Client: My target is the ATP-binding sugar transporter Gifsy-2 from Enterobacterales, possibly a single domain of it. The site combines a helical, largely hydrophobic patch with neighbouring strands, and the binder is a nanobody.

Target sequence: MRAFNESQLNVFLNAFGQSIETSTGITFTGIVEVIPVSIDTGGGGFIEGEETYVSAKKADIVTAGVTINSVLIIEGENFVVYNIVDDLSGMVNVYYRTEQGQSFAENY

Starting nanobody: EVQLVESGGGLVQPGRSLTLSCAASGFTLSLYIMGWYRQAPGKQRELVALIHGGRTLYADSVKGRFTISRDNAKNSIYLQMNSLRPEDTALYYCAKLPRGTYNPDEDNIDYWGQGTQVTVSS

Predicted complex (target, then binder):
């Protein structure tokens, strides 16, 4: 019931997923998720923020060649992958942020 | 504290319409897959409709007749039920799915409302 079921997973991807494009022109279907997080400021305090990830089949992520620092095009905007979490269920969560955010972090 | 409060159920004649409402508190509804389930007497609870990120999924038995929608300002979802049939008679539940689980089975639902009864009878 909670076990991985390819047929039900495809139903969810078809219903809630959207086309995600890599900078190399390969596309895959993924479900975009936003989660609230507490961000450690390094001074003993936290601020509230959000992380965004796309959940997709592992096979599709491998085929598309998506790795950390890959660029994804989502709804016409460019994003850079900064983390990939494989929960061993056949799905992968690909975390991304804006290119400006990536460039800002690297320049400091 | 998470709460889901359904309303809008009632007794209606076949062919008529009803709108169900589910007001959520304790969480931001738009961040989760939300939905409607129903349970007819003597049957298992079954999926009716889901909504996430502006996209929807319907059970085949209600497709074209029922419409799920969301109002983020009111932190609520709705079920517009048109062309009601006697087989739509059930206790209707609002449901919140947990993050990261793409499985609509009732055993995986995070929170349920109390339910609102819809009875379709002449």
């Amino acid at each position: 019931m909670r076990a991985f079921n390819e047929s039900q997973l495809n139903v969810f991807l078809n219903a809630f997923g959207q086309s995600i494009e890599t900078s190399t022109g390969i596309t895959f279907t993924g479900i975009v998720e936003v989660i609230p997080v507490s961000i450690d400021t390094g001074g003993g305090g936290f601020i509230e923020g959000e992380e965004t990830y796309v959940s997709a089949k592992k096979a599709d992520i491998v085929t598309a060649g998506v790795t950390i620092n890959s660029v994804l095009i989502i709804e016409g905007e460019n994003f850079v992958v900064y983390n990939i979490v494989d929960d061993l269920s056949g799905m992968v969560n690909v975390y991304y942020r804006t290119e400006q955010g990536q460039s800002f972090a690297e320049n400091y | 504290e998470v709460q889901l409060v359904e309303s809008g159920g009632g007794l209606v004649q076949p062919g008529r319409s009803l709108t169900l409402s589910c007001a959520a508190s304790g969480f931001t509804l738009s961040l989760y897959i939300m939905g409607w389930y129903r349970q007819a007497p003597g049957k298992q609870r079954e999926l009716v409709a889901l909504i996430h990120g502006g996209r929807t999924l319907y059970a085949d038995s209600v497709k074209g007749r029922f419409t799920i929608s969301r109002d983020n300002a009111k932190n609520s979802i709705y079920l517009q039920m048109n062309s009601l049939r006697p087989e739509d008679t059930a206790l209707y539940y609002c449901a919140k799915l947990p993050r990261g689980t793409y499985n609509p089975d009732e055993d995986n639902i995070d929170y349920w409302g109390q339910g609102t009864q819809v009875t379709v009878s002449s």

Consultant: All the structures and binding effects we discuss are computed, and nothing is measured. Residues are numbered sequentially along each chain, without an antibody numbering scheme, and substitutions are always in the binder.

Client: The first round is Y102K, in CDR3. What happens?

Consultant: Y102 lies against target F12, I31, E33, S55 and M91 and hydrogen-bonds to E33. With lysine, the design is a far poorer predicted binder. No reliable bound arrangement emerges, but lysine probably cannot replace the ring's broad packing surface.

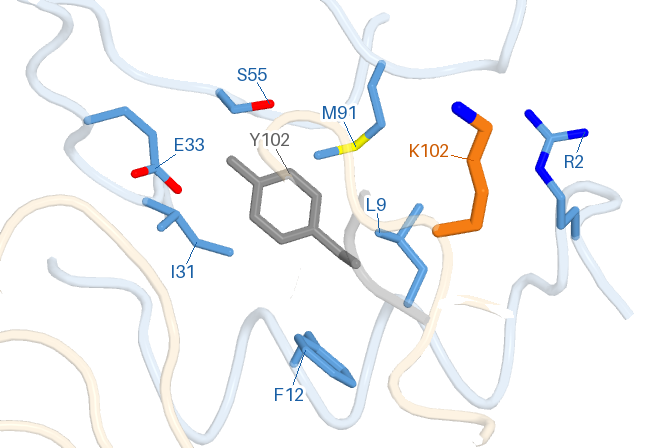
Y102K is overlaid on the earlier pose near target F12, I31 and E33, with the old side chain gray, the new one orange and target residues blue. Throughout, dashed lines are the polar contacts of just the one model drawn; only those that persist from model to model count as bonds in the text.

Client: What about T56V, in CDR2?

Consultant: T56 only grazes target A15 and F16. The modelled interaction is essentially unchanged. Valine is just as peripheral, which may explain why exchanging a hydroxyl for a methyl matters little. The starting design stays.

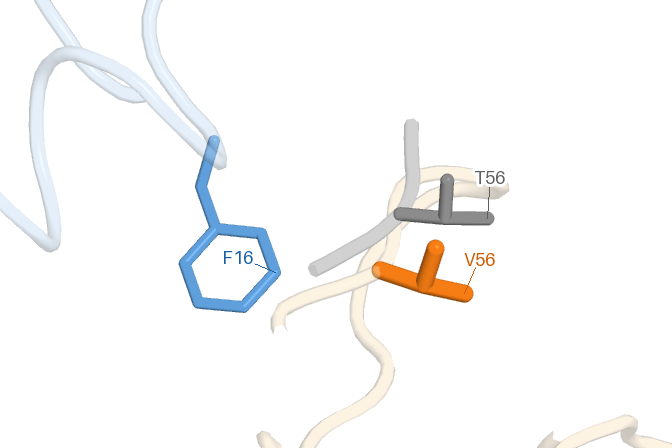
T56V is shown beside target F16.

Client: And Y102I?

Consultant: This replaces the ring lying against target F12, I31 and M91, along with its hydroxyl bond to E33. The modelled interaction gets weaker. The binder cannot be placed with confidence, so I can only infer that hydrophobicity alone is insufficient here.

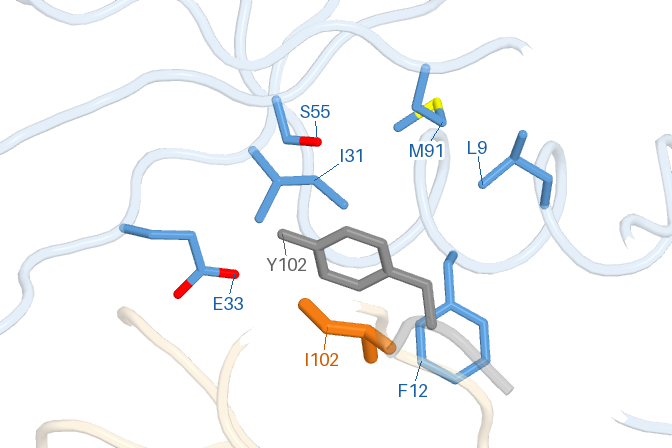
Y102I is overlaid on the earlier pose near target F12, I31, E33 and M91.

Client: How does G53N fare, in CDR2?

Consultant: G53 has no consistent contact with the target. The variant is a better predicted binder. N53 hydrogen-bonds to the backbone of target V32, so its amide seems to reach a strand that glycine cannot. G53N is carried forward.

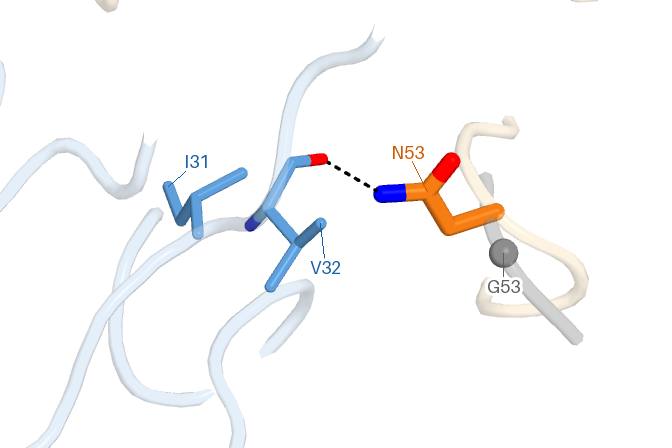
G53N is shown with target I31 and V32.

Client: What does N103W do, in CDR3?

Consultant: N103 rests against target Q8. The modelled interaction gets much weaker. Tryptophan touches target F4, N5 and Q8, and binder L57 gains contact with target F12, so the contacts do not explain the loss. The bulky ring may be hard to accommodate.

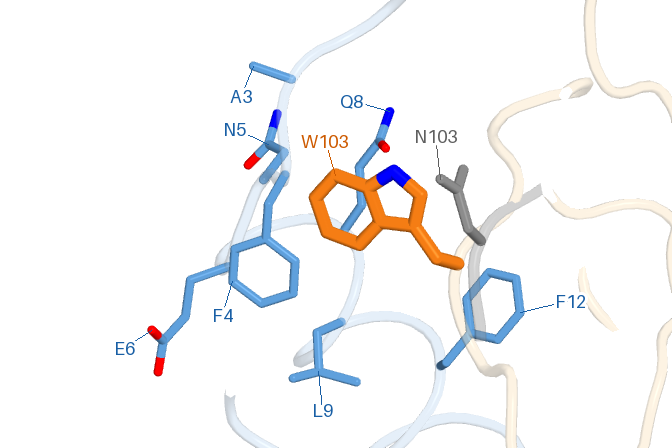
N103W is shown with target F4, N5 and Q8.

Client: And L97Y, in the same loop?

Consultant: L97 sits against target F12. Tyrosine makes a poorer predicted binder. It still meets F12, and binder R99 gains a salt bridge to target E33, but binder Y102 loses its F12 contact. Perhaps the larger residue disturbs the packing around that ring.

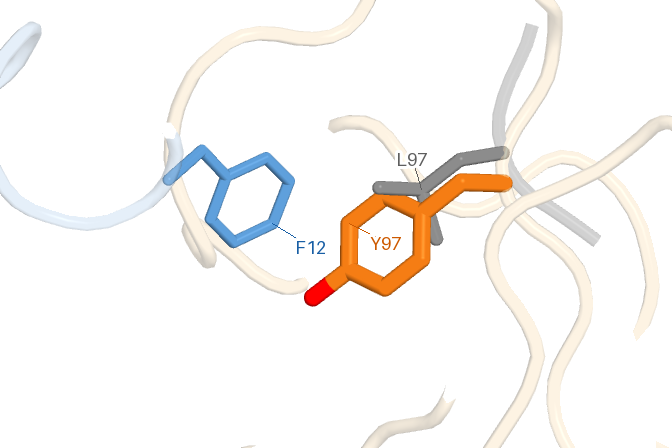
L97Y is shown beside target F12.

Client: What comes of H52P+P104W?

Consultant: H52, in CDR2, contacts target F16 and hydrogen-bonds to E33, while P104, in CDR3, leans on target F12. The pair gives a far poorer predicted binder, with no dependable pose. Proline cannot donate histidine's hydrogen bond and tryptophan adds bulk, but their effects cannot be separated.

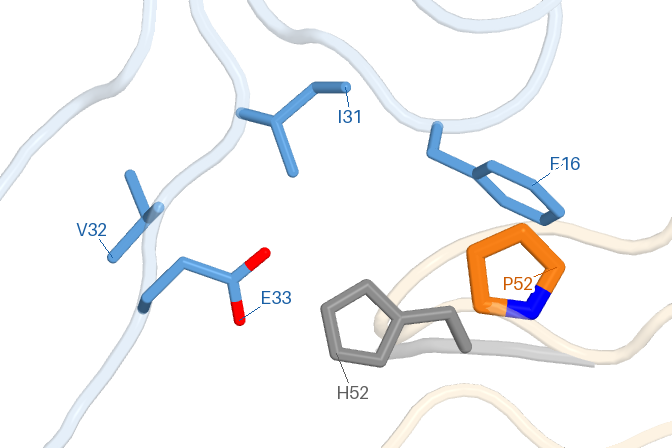
H52P is overlaid on the earlier pose near target F16 and E33.

Client: How about L31Y, in CDR1?

Consultant: In the best design so far, L31 touches target P36. The modelled interaction gets stronger. Y31 lies across target V34 and P36 and hydrogen-bonds to E50. Tyrosine plausibly suits this spot because its ring covers nonpolar strand residues while its hydroxyl reaches the carboxylate. L31Y is kept alongside G53N.

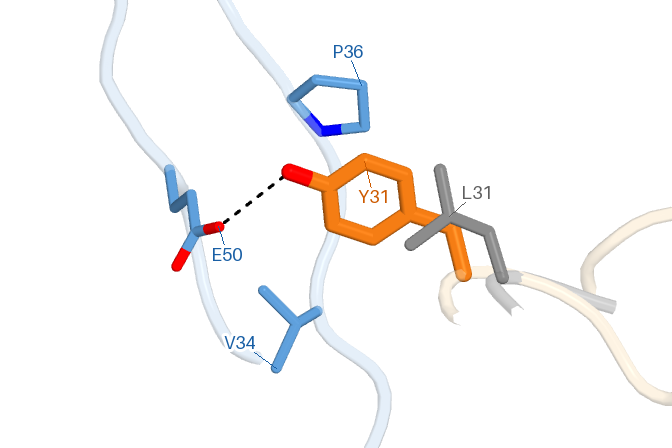
L31Y is shown with target V34, P36 and E50.

Client: What does Y102I do in this background?

Consultant: Here Y102 nestles among target L9, F12, I31, S55 and M91, hydrogen-bonded to E33. The variant is a much poorer predicted binder. Its placement is uncertain, but a short, branched side chain probably neither fills the space nor satisfies the acid.

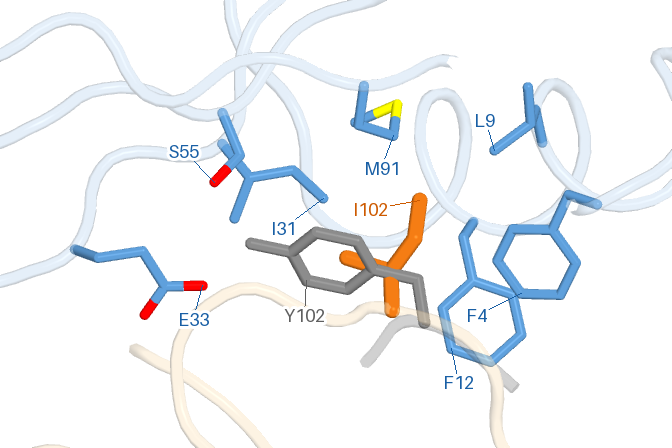
Y102I is shown with target L9, F12, I31 and E33.

Client: What about T56V+P104M?

Consultant: T56 skims target A15 and F16, and P104 contacts target F12. Together the substitutions make a better predicted binder. V56 stays marginal, whereas M104 spreads over target Q8, V11 and F12, and its backbone hydrogen-bonds to Q8. T56V alone is neutral in the earlier round, so methionine is the likelier cause: it is flexible and has the backbone NH that proline lacks. Both are carried forward.

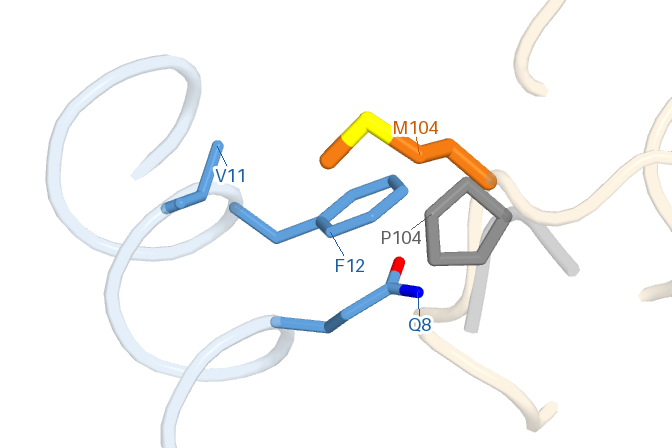
P104M is shown with target Q8, V11 and F12.

Client: And L50F+D107K?

Consultant: L50, in CDR2, meets target F12 and F16, while D107, in CDR3, makes no lasting contact. The modelled interaction stays about the same. F50 touches the same two rings, while hydrogen bonds from binder R55 to target Q18 and binder D105 to target Q8 disappear. Small effects could be cancelling. Neither substitution is kept.

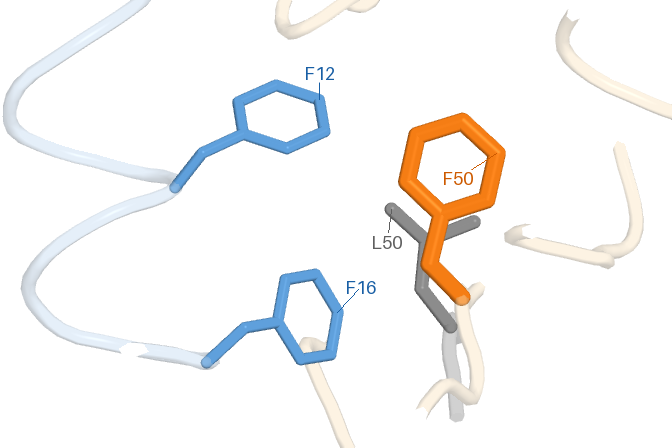
L50F is shown with target F12 and F16.

Client: How does Y102L+N108S turn out?

Consultant: Y102 spans target L9, F12, I31, S55 and M91 and bonds to E33, while binder N108 has no steady partner on the target. The modelled interaction gets weaker. L102 retains only target F12 and I31, although binder I33 picks up target F16. Losing tyrosine's reach and hydrogen bond is the likely cause, though N108S is not tested alone.

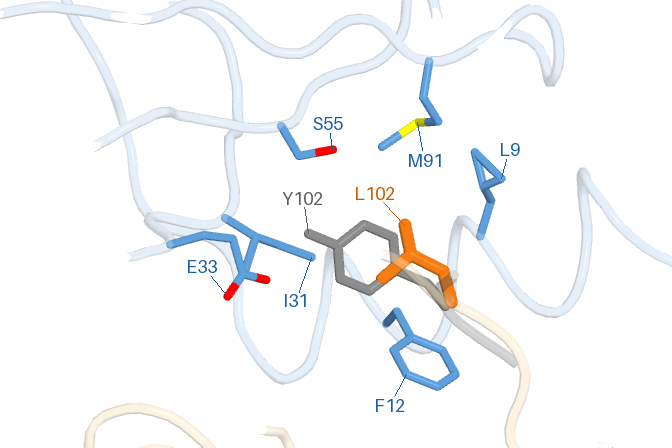
Y102L is shown with target F12, I31, E33 and M91.

Client: What happens with G100Y, in CDR3?

Consultant: G100 just brushes target D87. The variant is a comparable predicted binder and is not retained. The new ring rests on target Y53, but that contact may be too exposed to help, or offset by the loss of glycine's flexibility.

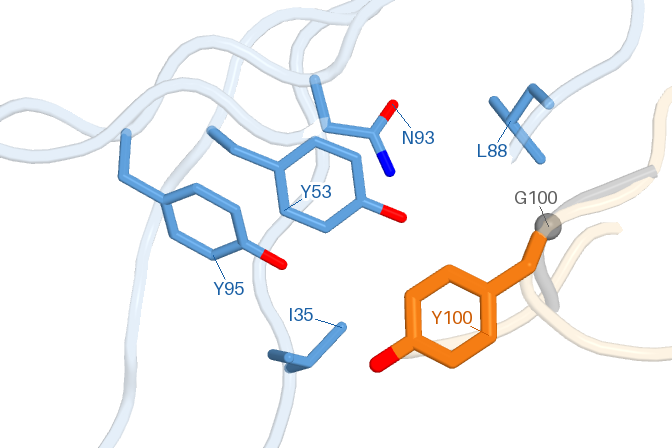
G100Y is shown with target I35, Y53 and L88.

Client: What about the charge reversals D105R+D107R?

Consultant: D105 hydrogen-bonds to target Q8, and binder D107 has no stable contact. There is little change in the modelled interaction. R105 only grazes target F4 and Q8, and binder R107 stays unengaged, suggesting that the aspartate's bond is dispensable. The best design so far stands.

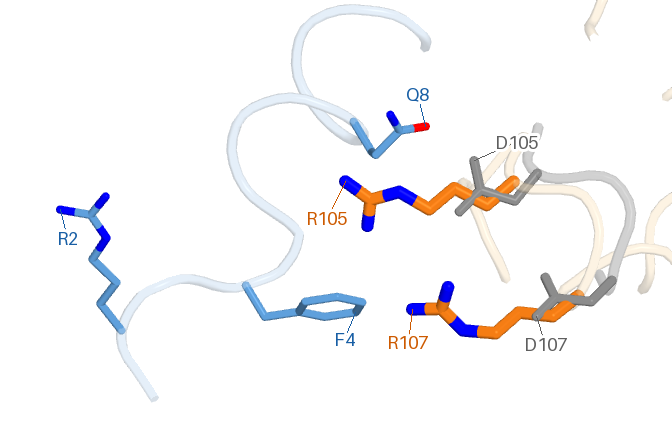
D105R+D107R is shown with target R2, F4 and Q8.

Client: And I51L+Y102L?

Consultant: I51, in CDR2, lightly touches target F16, while Y102 bridges the target's helix and strands and bonds to E33. This is a far poorer predicted binder. L51 stays peripheral, and L102 keeps target L9, F12 and I31 but loses S55, M91 and the E33 bond. Binder I33 gains target F16. The missing tyrosine is the likely problem, though the contacts do not explain why this pair fares worse than Y102L+N108S.

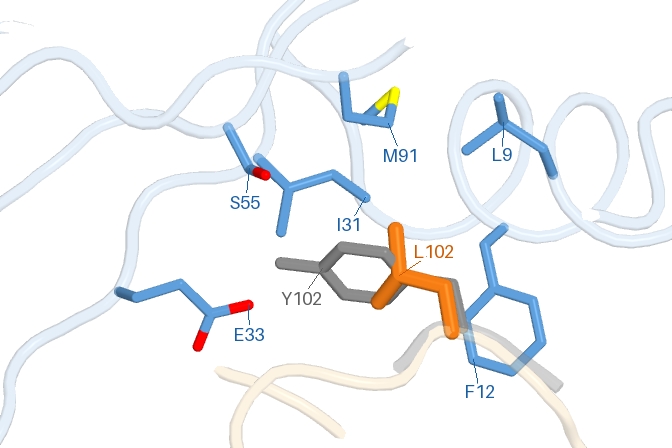
Y102L is shown with target L9, F12, I31 and E33.

Client: What does Y102R give?

Consultant: Tyrosine's partners are again target L9, F12, I31, S55, M91 and E33. With arginine, the modelled interaction becomes much weaker. R102 touches target F4 and L9 and hydrogen-bonds to S55, without pairing with E33. A charged group appears ill suited to this mostly nonpolar space, despite the nearby acid.

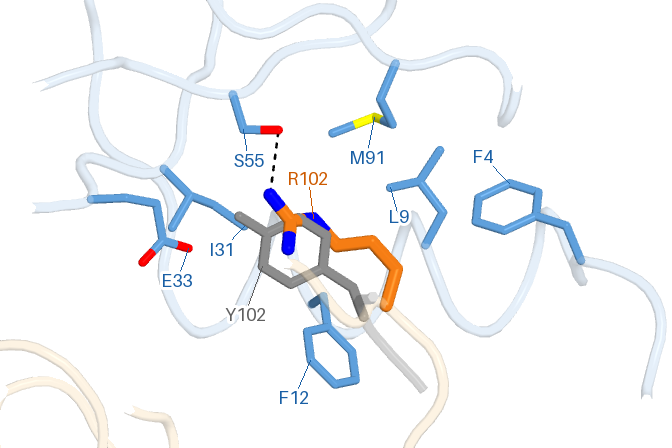
Y102R is shown with target F4, L9, E33 and S55.

Client: How about R99S, in CDR3?

Consultant: R99 lies along target I35. The design is neither a better nor a poorer predicted binder. Serine scarcely reaches I35, and binder R55 loses its bond to target Q18, so both contacts seem to contribute little. R99 stays.

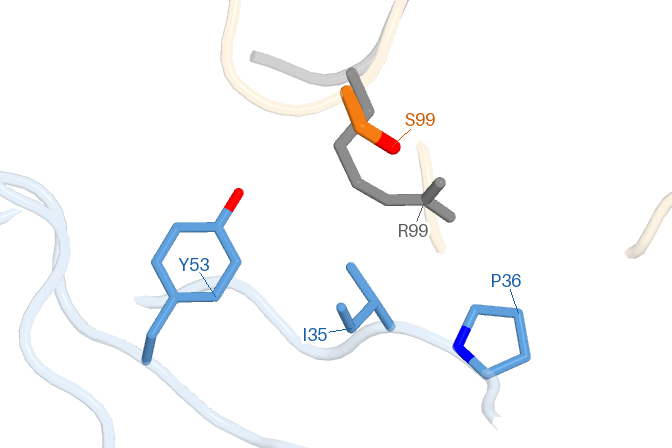
R99S is shown with target I35, P36 and Y53.

Client: And H52I+N108E?

Consultant: H52 sits against target F16 and E33, hydrogen-bonding to the latter, while binder N108 has no regular contact. The result is a poorer predicted binder. I52 keeps the packing but loses the bond, and binder E108 remains unengaged. The lost bond is a plausible cause, although extra negative charge facing an acidic target could contribute.

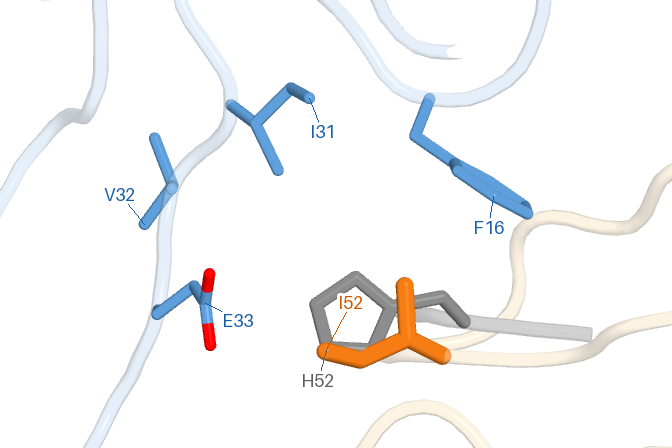
H52I is shown with target F16 and E33.

Client: Which design is best overall?

Consultant: The one carrying L31Y+G53N+T56V+P104M. It is a far better predicted binder than the start, and its interface is modelled with confidence.

Final sequence: EVQLVESGGGLVQPGRSLTLSCAASGFTLSYYIMGWYRQAPGKQRELVALIHNGRVLYADSVKGRFTISRDNAKNSIYLQMNSLRPEDTALYYCAKLPRGTYNMDEDNIDYWGQGTQVTVSS

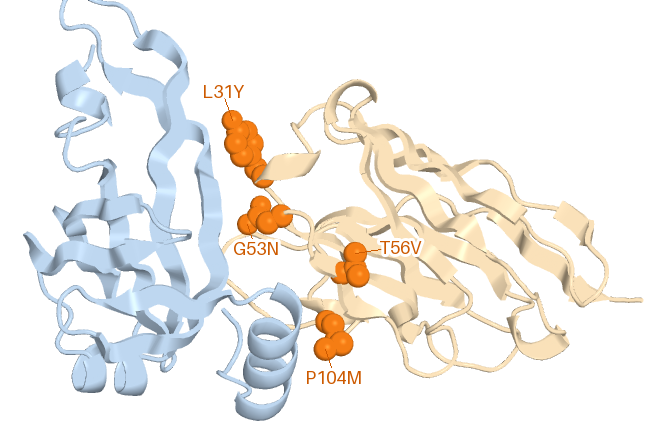
The final complex is shown with the target pale blue, the binder pale orange and the side chains of L31Y+G53N+T56V+P104M as orange spheres.

Client: So what does this target want from a binder?

Consultant: The predictions favor hydrophobic cover for the target's helical V11, F12, A15 and F16, supplied by binder I33, L50, L57, L97 and M104. Position 104 appears to suit a flexible nonpolar residue whose backbone can bond to target Q8.

On the strands, they favor well-placed hydrogen bonds: binder Y102 and H52 to target E33, binder N53 to the backbone of target V32, and binder Y31 to target E50. Tyrosine at 102, combining an aromatic ring with a hydroxyl, is the clearest preference.

They argue against aliphatic or positively charged replacements at binder 102, tryptophan at 103 and tyrosine at 97. Replacing binder H52 also looks unfavorable, though that rests on paired substitutions. The changes tried at binder 50, 56, 99, 100, 105 and 107 make little predicted difference, so an added contact is not in itself a reason to keep a substitution.